Interviewer: The target is Na(+)/H(+) exchange regulatory cofactor NHE-RF2-like from Oncorhynchus, possibly a single domain of it: MATVELLPRLCHMVKGELGYGFNLHSDRTRRGQFIRSVDPGSPAQHADLRSRDRLVEVNGVNIEALRHSEVVAFIRGGGDETRLLVVDAETDELFKRLGVTPTSTHVKV

The starting nanobody, numbered sequentially like the target, is: QVQLQESGGGLEQAGDSLRLSCAASGLTSNIVLTGWFRQAPGKEREFVAYILTRDGSIYYTNSVKGRFTISRDNAKNTVYLQMNSLKPEDTAVYYCARVAKRRRGGKLEFEAYWGQGTQVTVSS

Co-folded model of the target and the binder:
């Protein structure tokens, strides 16, 4: 259980021979695109992508209004690297309470 | 019940400095975050800087990094924002906020306390 900085995280990864190593999932009970799993030893794991993270931006573009298939296509269209802006559940709730949309300007490297 | 009052806003020229203060009154347990936010006309509210209570870590939005400094005086229950090298893009209403974290029936909840805001205007 990671107690994080209560900030969005920018996960930058370069595709390996087996891809990025994560699965993206949408859920009928919650709006949004979520990380379902992260493969051990993958670029996604090294970038600190985590299960249950909610995806907010791909390559600086907010994707929250897009359908699952559109988000997958958008990630694929970015070539061999991607920058995913994500929030864990606690950070997601905090930013909703504050009325602030997470953006890449809110991260610390 | 926490009440927050900002002060120190005003009209400045580009390149000037300004210091904002936010005094808090009332008692609140489980504060996890104290910070400054701003809202420019026609834009969403954005964070400027905040301090995490857990470890005192400080974070700035990229556009103010190196120019603004957040600090606090716990004895006075006051947080400050020192704003140096002001730019017209810094024009906004500045709000201080404190966020409490609560657990109710196993659910995580946040409660935000906001000040009334202080206007900062920077002309070129």
């Amino acid at each position: 259980m990671a107690t994080v900085e209560l900030l969005p995280r920018l996960c930058h990864m370069v595709k390996g021979e087996l891809g990025y190593g994560f699965n993206l999932h949408s859920d009928r009970t919650r709006r949004g695109q979520f990380i379902r799993s992260v493969d051990p030893g993958s670029p996604a794991q090294h970038a600190d992508l985590r299960s249950r993270d909610r995806l907010v931006e791909v390559n600086g573009v907010n994707i929250e209004a897009l359908r699952h298939s559109e988000v997958v296509a958008f990630i694929r269209g970015g070539g061999d690297e991607t920058r995913l802006l994500v929030v864990d559940a606690e950070t997601d709730e905090l930013f909703k309470r504050l009325g602030v949309t997470p953006t890449s300007t809110h991260v610390k490297v | 019940q926490v009440q927050l009052q900002e002060s120190g806003g005003g009209l400045e020229q580009a390149g000037d400095s300004l210091r904002l203060s936010c005094a808090a009154s009332g008692l609140t347990s489980n504060i996890v975050l104290t910070g400054w936010f701003r809202q420019a006309p026609g834009k969403e509210r954005e964070f400027v800087a905040y301090i995490l209570t857990r470890d005192g870590s400080i974070y700035y939005t990229n556009s103010v990094k190196g120019r603004f400094t957040i600090s606090r005086d716990n004895a006075k229950n006051t947080v400050y924002l020192q704003m140096n090298s002001l730019k017209p893009e810094d024009t906004a209403v500045y709000y201080c906020a404190r966020v409490a974290k609560r657990r109710r029936g196993g659910k995580l909840e946040f409660e935000a306390y906001w000040g009334q805001g202080t206007q900062v205007t920077v002309s070129s």

Designer: Every structure and binding outcome here is a prediction from a modelled interface, not a measurement.

Interviewer: What happens with F110D and E111D in the binder's CDR3?

Designer: The pair is predicted to be severely damaging. F110 lies against the target's helical residues E90, E93, L94 and R97, with a backbone hydrogen bond to R97, which the binder's E111 only grazes. The variant has no reliable placement. Replacing an aromatic ring with a negative charge near two glutamates is a plausible cause, though the swaps are not separated.

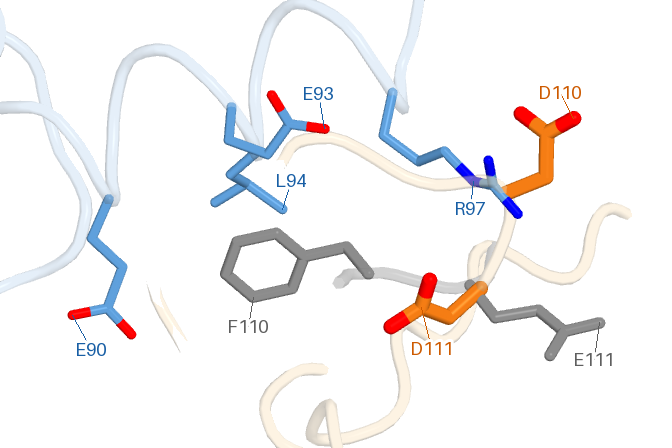
F110D and E111D are overlaid on the earlier pose, with old side chains gray, new ones orange and target E90, E93, L94 and R97 blue. The close-ups each come from a single predicted structure, whose polar contacts are dashed; a bond that most other predictions lack is treated as absent in the text.

Interviewer: How about L33F in CDR1 with R54H in CDR2?

Designer: The modelled interaction gets weaker. In the starting design, L33 brushes target L94 and R54 rests against target T3. Where the new rings would sit is uncertain, so the contacts do not explain the loss.

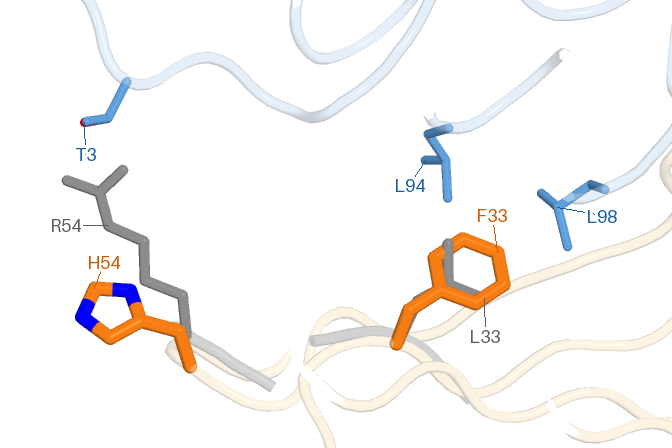
L33F and R54H are overlaid on the earlier pose near target T3, L94 and L98.

Interviewer: What does V99M do in CDR3?

Designer: The modelled interface deteriorates sharply. V99 makes a hydrophobic contact with L94 on the target helix, and with methionine no dependable binding geometry emerges. Since methionine is also hydrophobic, I infer that shape matters here, and a longer chain may not fit.

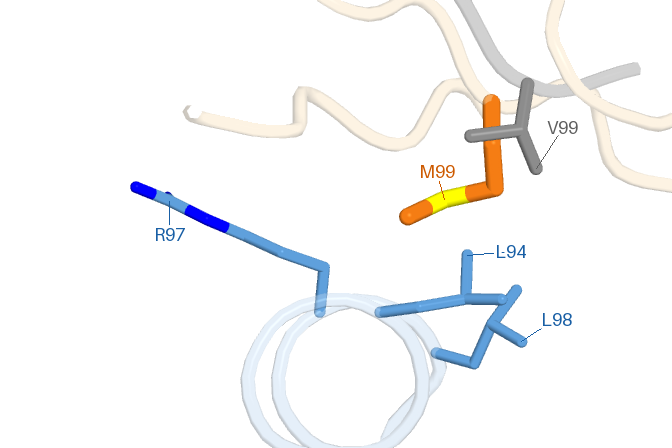
V99M is shown with target L94, R97 and L98.

Interviewer: And V99L together with K101R, also in CDR3?

Designer: That makes the modelled interaction much weaker. Beforehand, V99 meets target L94 and K101 forms a salt bridge with target E90; afterwards, the contacts cannot be assigned. Arginine keeps the positive charge, so leucine's extra bulk is my suspect, in line with the methionine result.

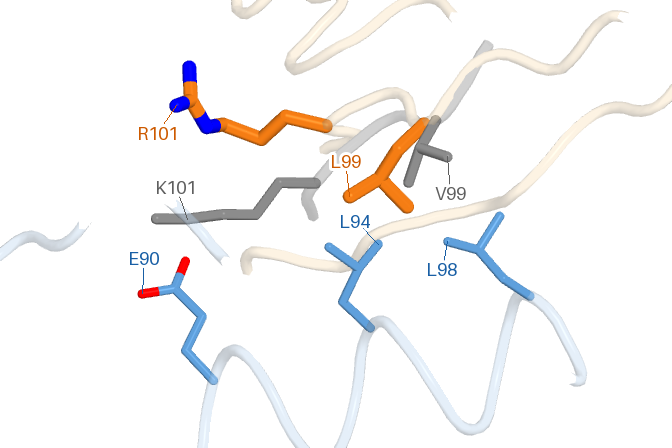
V99L and K101R are superimposed on the earlier pose beside target E90, L94 and L98.

Interviewer: What about V99H alone?

Designer: Histidine is predicted to be highly damaging, and the starting design remains the current lead. Valine's contact with target L94 gives way to an uncertain arrangement. A larger, more polar ring probably suits this hydrophobic spot poorly.

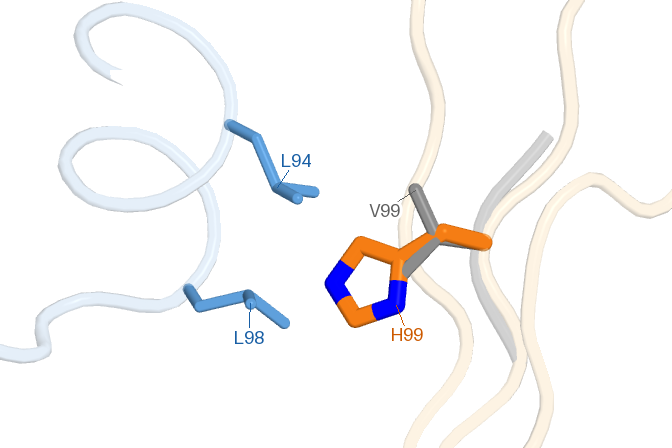
V99H is placed on the earlier pose next to target L94 and L98.

Interviewer: Further along CDR3, how does L108S fare?

Designer: The modelled interface improves, and this variant becomes the current lead. Leucine simply leans on target E90, whereas serine stays in contact and adds a hydrogen bond to it. The benefit may come from that bond, or from removing a greasy side chain from beside a charged one.

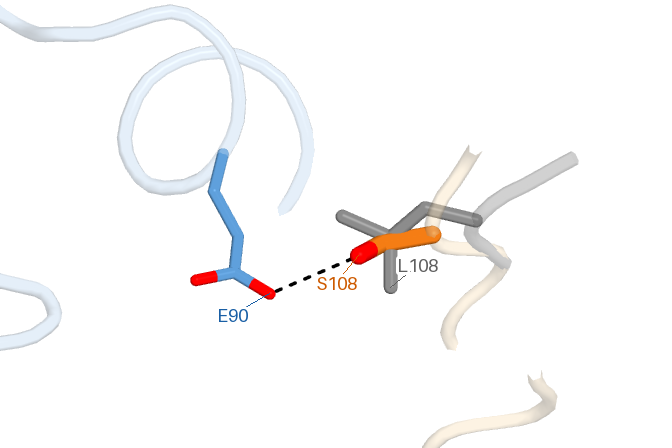
L108S is shown beside target E90.

Interviewer: With S108 in place, what do Y50G in CDR2 and A112P in CDR3 do?

Designer: Together they are predicted to be advantageous, and both carry forward. Y50 hydrogen-bonds to the backbone of target L6 and touches L7, while glycine makes no lasting contact. A112 only skims target R97 and L98, while proline settles against R97.

Other contacts rearrange. Binder V32, F47 and L52 gain contacts with target L6, T105 and L7, respectively. Binder F47 leaves target H106, and binder T61 and N62 lose hydrogen bonds to the backbone of target T105. Removing tyrosine may let its neighbours approach, and proline may stiffen CDR3, but neither swap can take the credit alone.

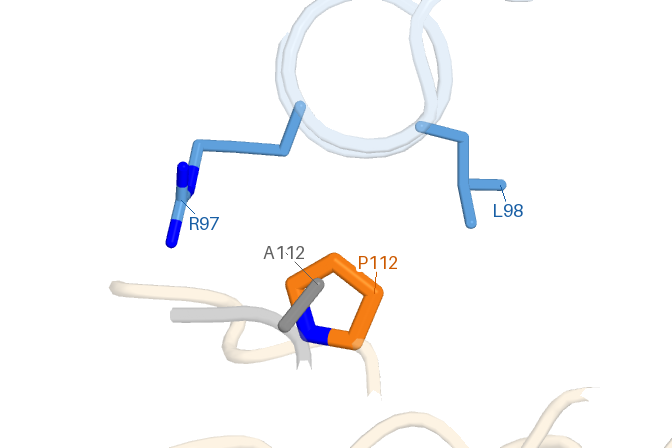
A112P is shown with target R97 and L98.

Interviewer: What if the binder then takes S108R?

Designer: It is predicted to be tolerated, with essentially no change, so the current lead keeps serine. Arginine gives up the hydrogen bond to target E90 and finds no stable partner. That suggests the bond is dispensable, and serine's earlier advantage may owe more to the removal of leucine.

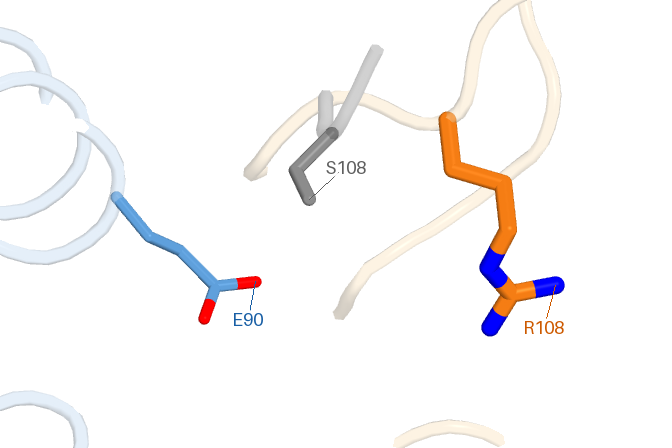
S108R is shown near target E90.

Interviewer: How do F110K and P112Y work out in CDR3?

Designer: The modelled interaction becomes far weaker. In the current lead, F110 spans target L6, E90, E93, L94 and R97, and P112 sits against target R97. The variant cannot be placed with confidence. Lysine could complement the glutamates, but it lacks the ring's broad surface, and tyrosine may crowd the proline's site. Either could be responsible.

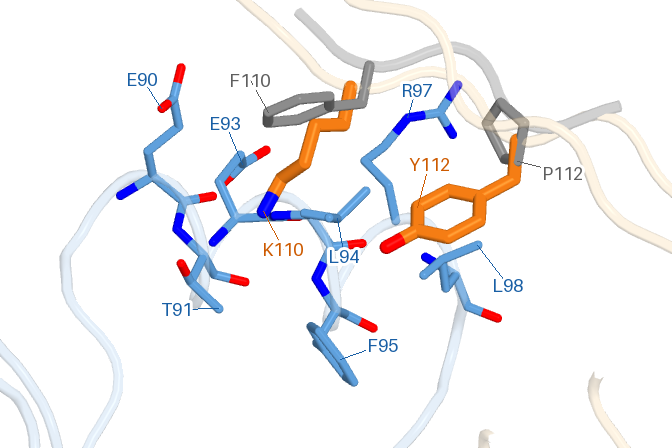
F110K and P112Y are overlaid on the earlier pose, with target residues including E90, E93, L94 and R97.

Interviewer: In CDR2, what comes of R54F with Y59M?

Designer: The modelled interface deteriorates. R54 hardly reaches target T3, while phenylalanine lies along T3, V4 and E5. Y59 contacts target L7, T105 and V107, while methionine meets F95 and H106 in a shifted pose.

Binder F47 gains contact with target V100, and binder D55 forms a salt bridge with target K108. However, framework residues F37 and R45 lose target V100, and binder E44 loses its hydrogen bond to target T101. The disturbed framework contacts may outweigh the new ones.

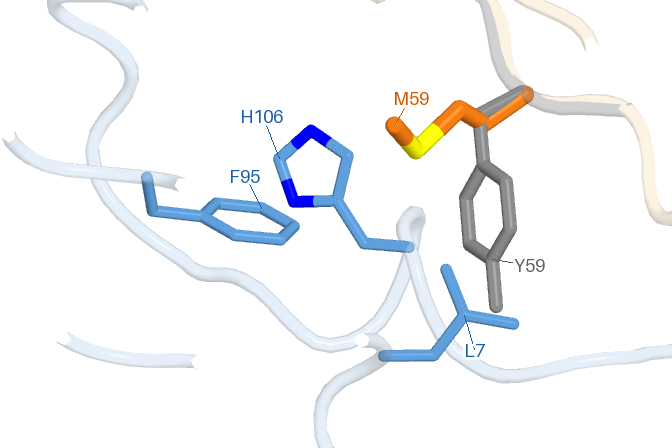
Y59M is shown near target L7, F95 and H106, with the old binder overlaid on the new pose.

Interviewer: And the binder swaps Y59A and K101R?

Designer: The modelled interaction gets stronger, so both join the current lead. Alanine keeps tyrosine's contact with target L7 but gives up T105 and V107. R101 preserves the salt bridge to target E90, and binder R103 now forms one there too. Meanwhile, binder I58 and Y60 stop resting against target K108, and binder N62 loses a backbone hydrogen bond to target S104.

Better charge pairing around target E90 could explain the gain, although the swaps are not isolated. The result also points to V99L as the likelier problem in the earlier pair with K101R.

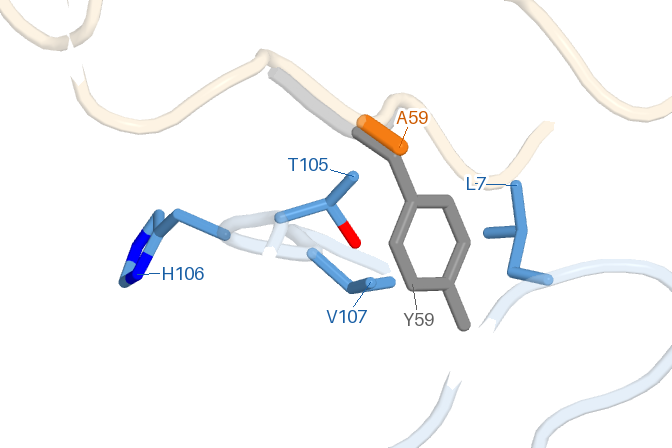
Y59A is shown with target L7, T105, H106 and V107.

Interviewer: What follows from A59K in CDR2 plus V99F in CDR3?

Designer: This combination is predicted to be very damaging. The small A59 and V99 side chains touch target L7 and L94, respectively, and no trustworthy arrangement emerges with their replacements. Phenylalanine fits the pattern of larger residues faring badly at binder position 99, but a charge beside target L7 may also hurt.

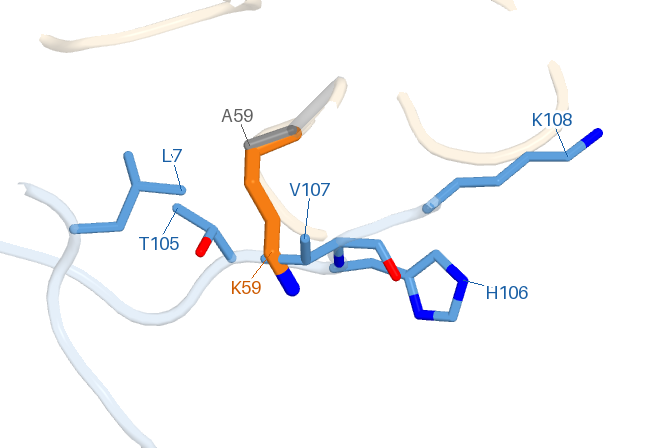
A59K is superimposed on the earlier pose near target L7 and T105 through K108.

Interviewer: How does CDR1 respond to V32L?

Designer: The modelled interaction weakens. Leucine touches target L6 just as valine does, but binder L52 loses target L7 and binder F110 loses target L6. Binder N62 gains hydrogen bonds to the backbone of target S104 and H106, plus contact with T105, apparently without making up the difference. The longer side chain may nudge the target's L6 and L7 away from their other partners.

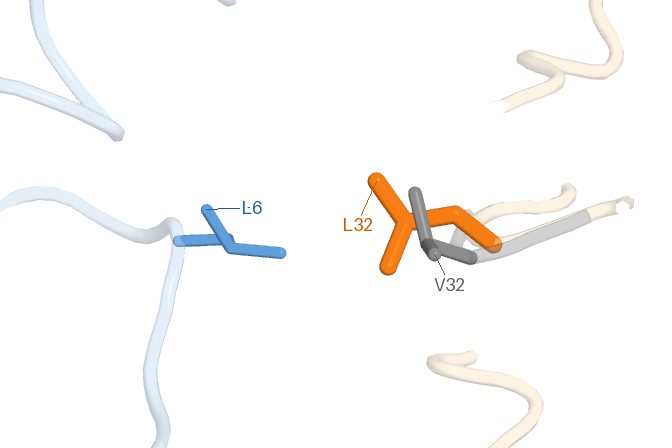
V32L is shown beside target L6.

Interviewer: What about R54K in CDR2?

Designer: The modelled interface is about as good as before, and the current lead keeps arginine. R54 by now forms a salt bridge with target E5, and lysine does the same. Either positive side chain seems able to serve.

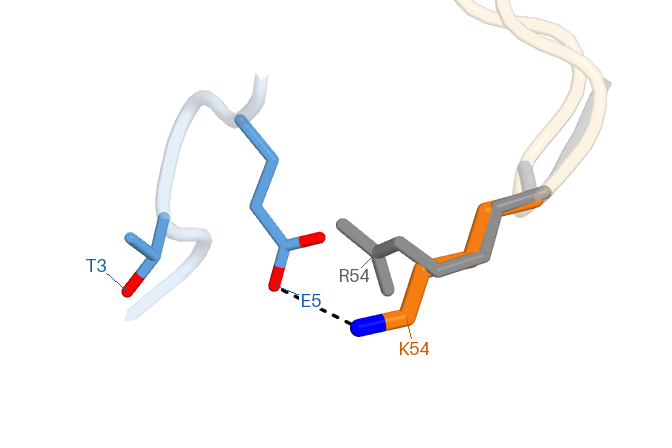
R54K is shown with target T3 and E5.

Interviewer: Back in CDR3, what do R101N and P112M give?

Designer: They give a much weaker modelled interaction. R101 pairs with target E90 and P112 lies against target R97, whereas the variant's contacts are unresolved. Neutral asparagine cannot make a salt bridge, and methionine removes proline's backbone constraint while adding length. Either or both may matter.

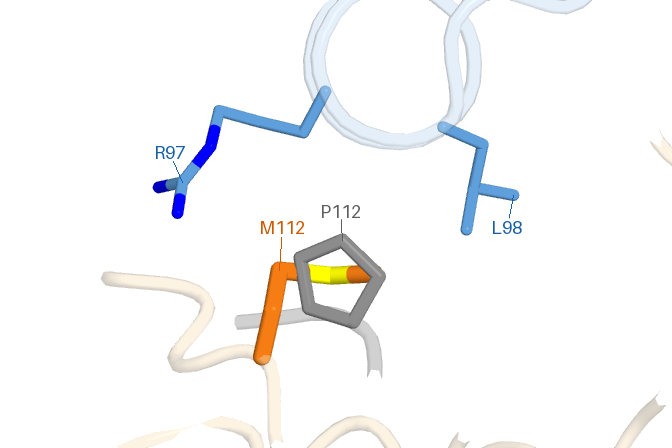
P112M is shown near target R97 and L98.

Interviewer: And S108D with P112T in the same loop?

Designer: The modelled interface deteriorates greatly. S108 hydrogen-bonds to target E90 and P112 contacts target R97, but the variant finds no convincing position. Aspartate may repel that glutamate, and threonine may loosen the loop; their effects cannot be told apart.

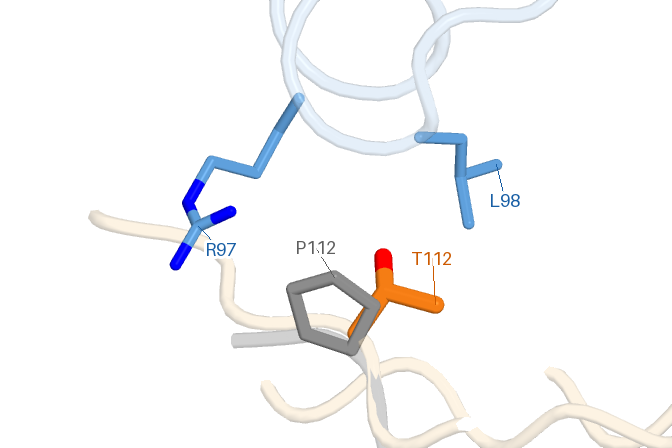
P112T is overlaid on the earlier pose beside target R97 and L98.

Interviewer: Which design comes out best overall?

Designer: The one carrying Y50G, Y59A, K101R, L108S and A112P, whose modelled interaction is far stronger than the starting design's and whose interface is confidently predicted. Its sequence is: QVQLQESGGGLEQAGDSLRLSCAASGLTSNIVLTGWFRQAPGKEREFVAGILTRDGSIAYTNSVKGRFTISRDNAKNTVYLQMNSLKPEDTAVYYCARVARRRRGGKSEFEPYWGQGTQVTVSS

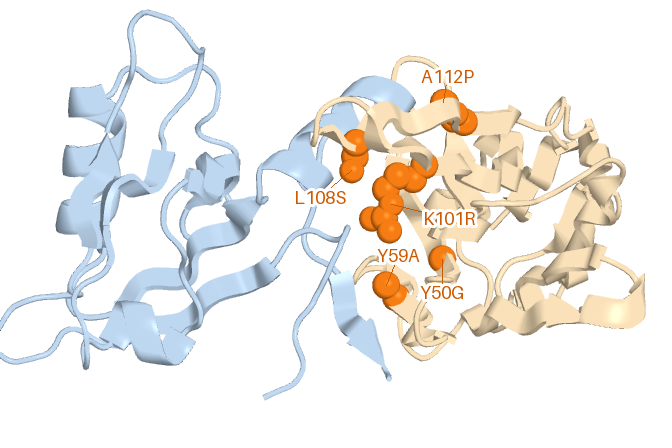
The final complex shows the target in pale blue and the binder in pale orange, with side chains that differ from the start as orange spheres.

Interviewer: So what does this target want from a binder?

Designer: The predictions favor a CDR3 fitted closely to the target helix: compact V99 against target L94, aromatic F110 across the helix, and P112 against target R97. Around target E90 they favor positive charge, from binder R101 and R103, with serine or arginine in place of leucine at 108.

At the target's L6 and L7, the preferred binder uses hydrophobic V32, L52 and A59, with glycine at 50 and a positive residue at 54 facing target E5. The framework also takes part. Its F37, W114 and R45 cover the target's L98 and V100 patch, and its E44 hydrogen-bonds to target T101. Binder I58 and Y60 make backbone hydrogen bonds with target K108 and H106.

The predictions argue most directly against enlarging binder V99 or V32. They also discourage replacing F110 or P112, removing the charge at 101, or putting acidic residues near target E90, though those lessons rest on paired swaps and are less certain.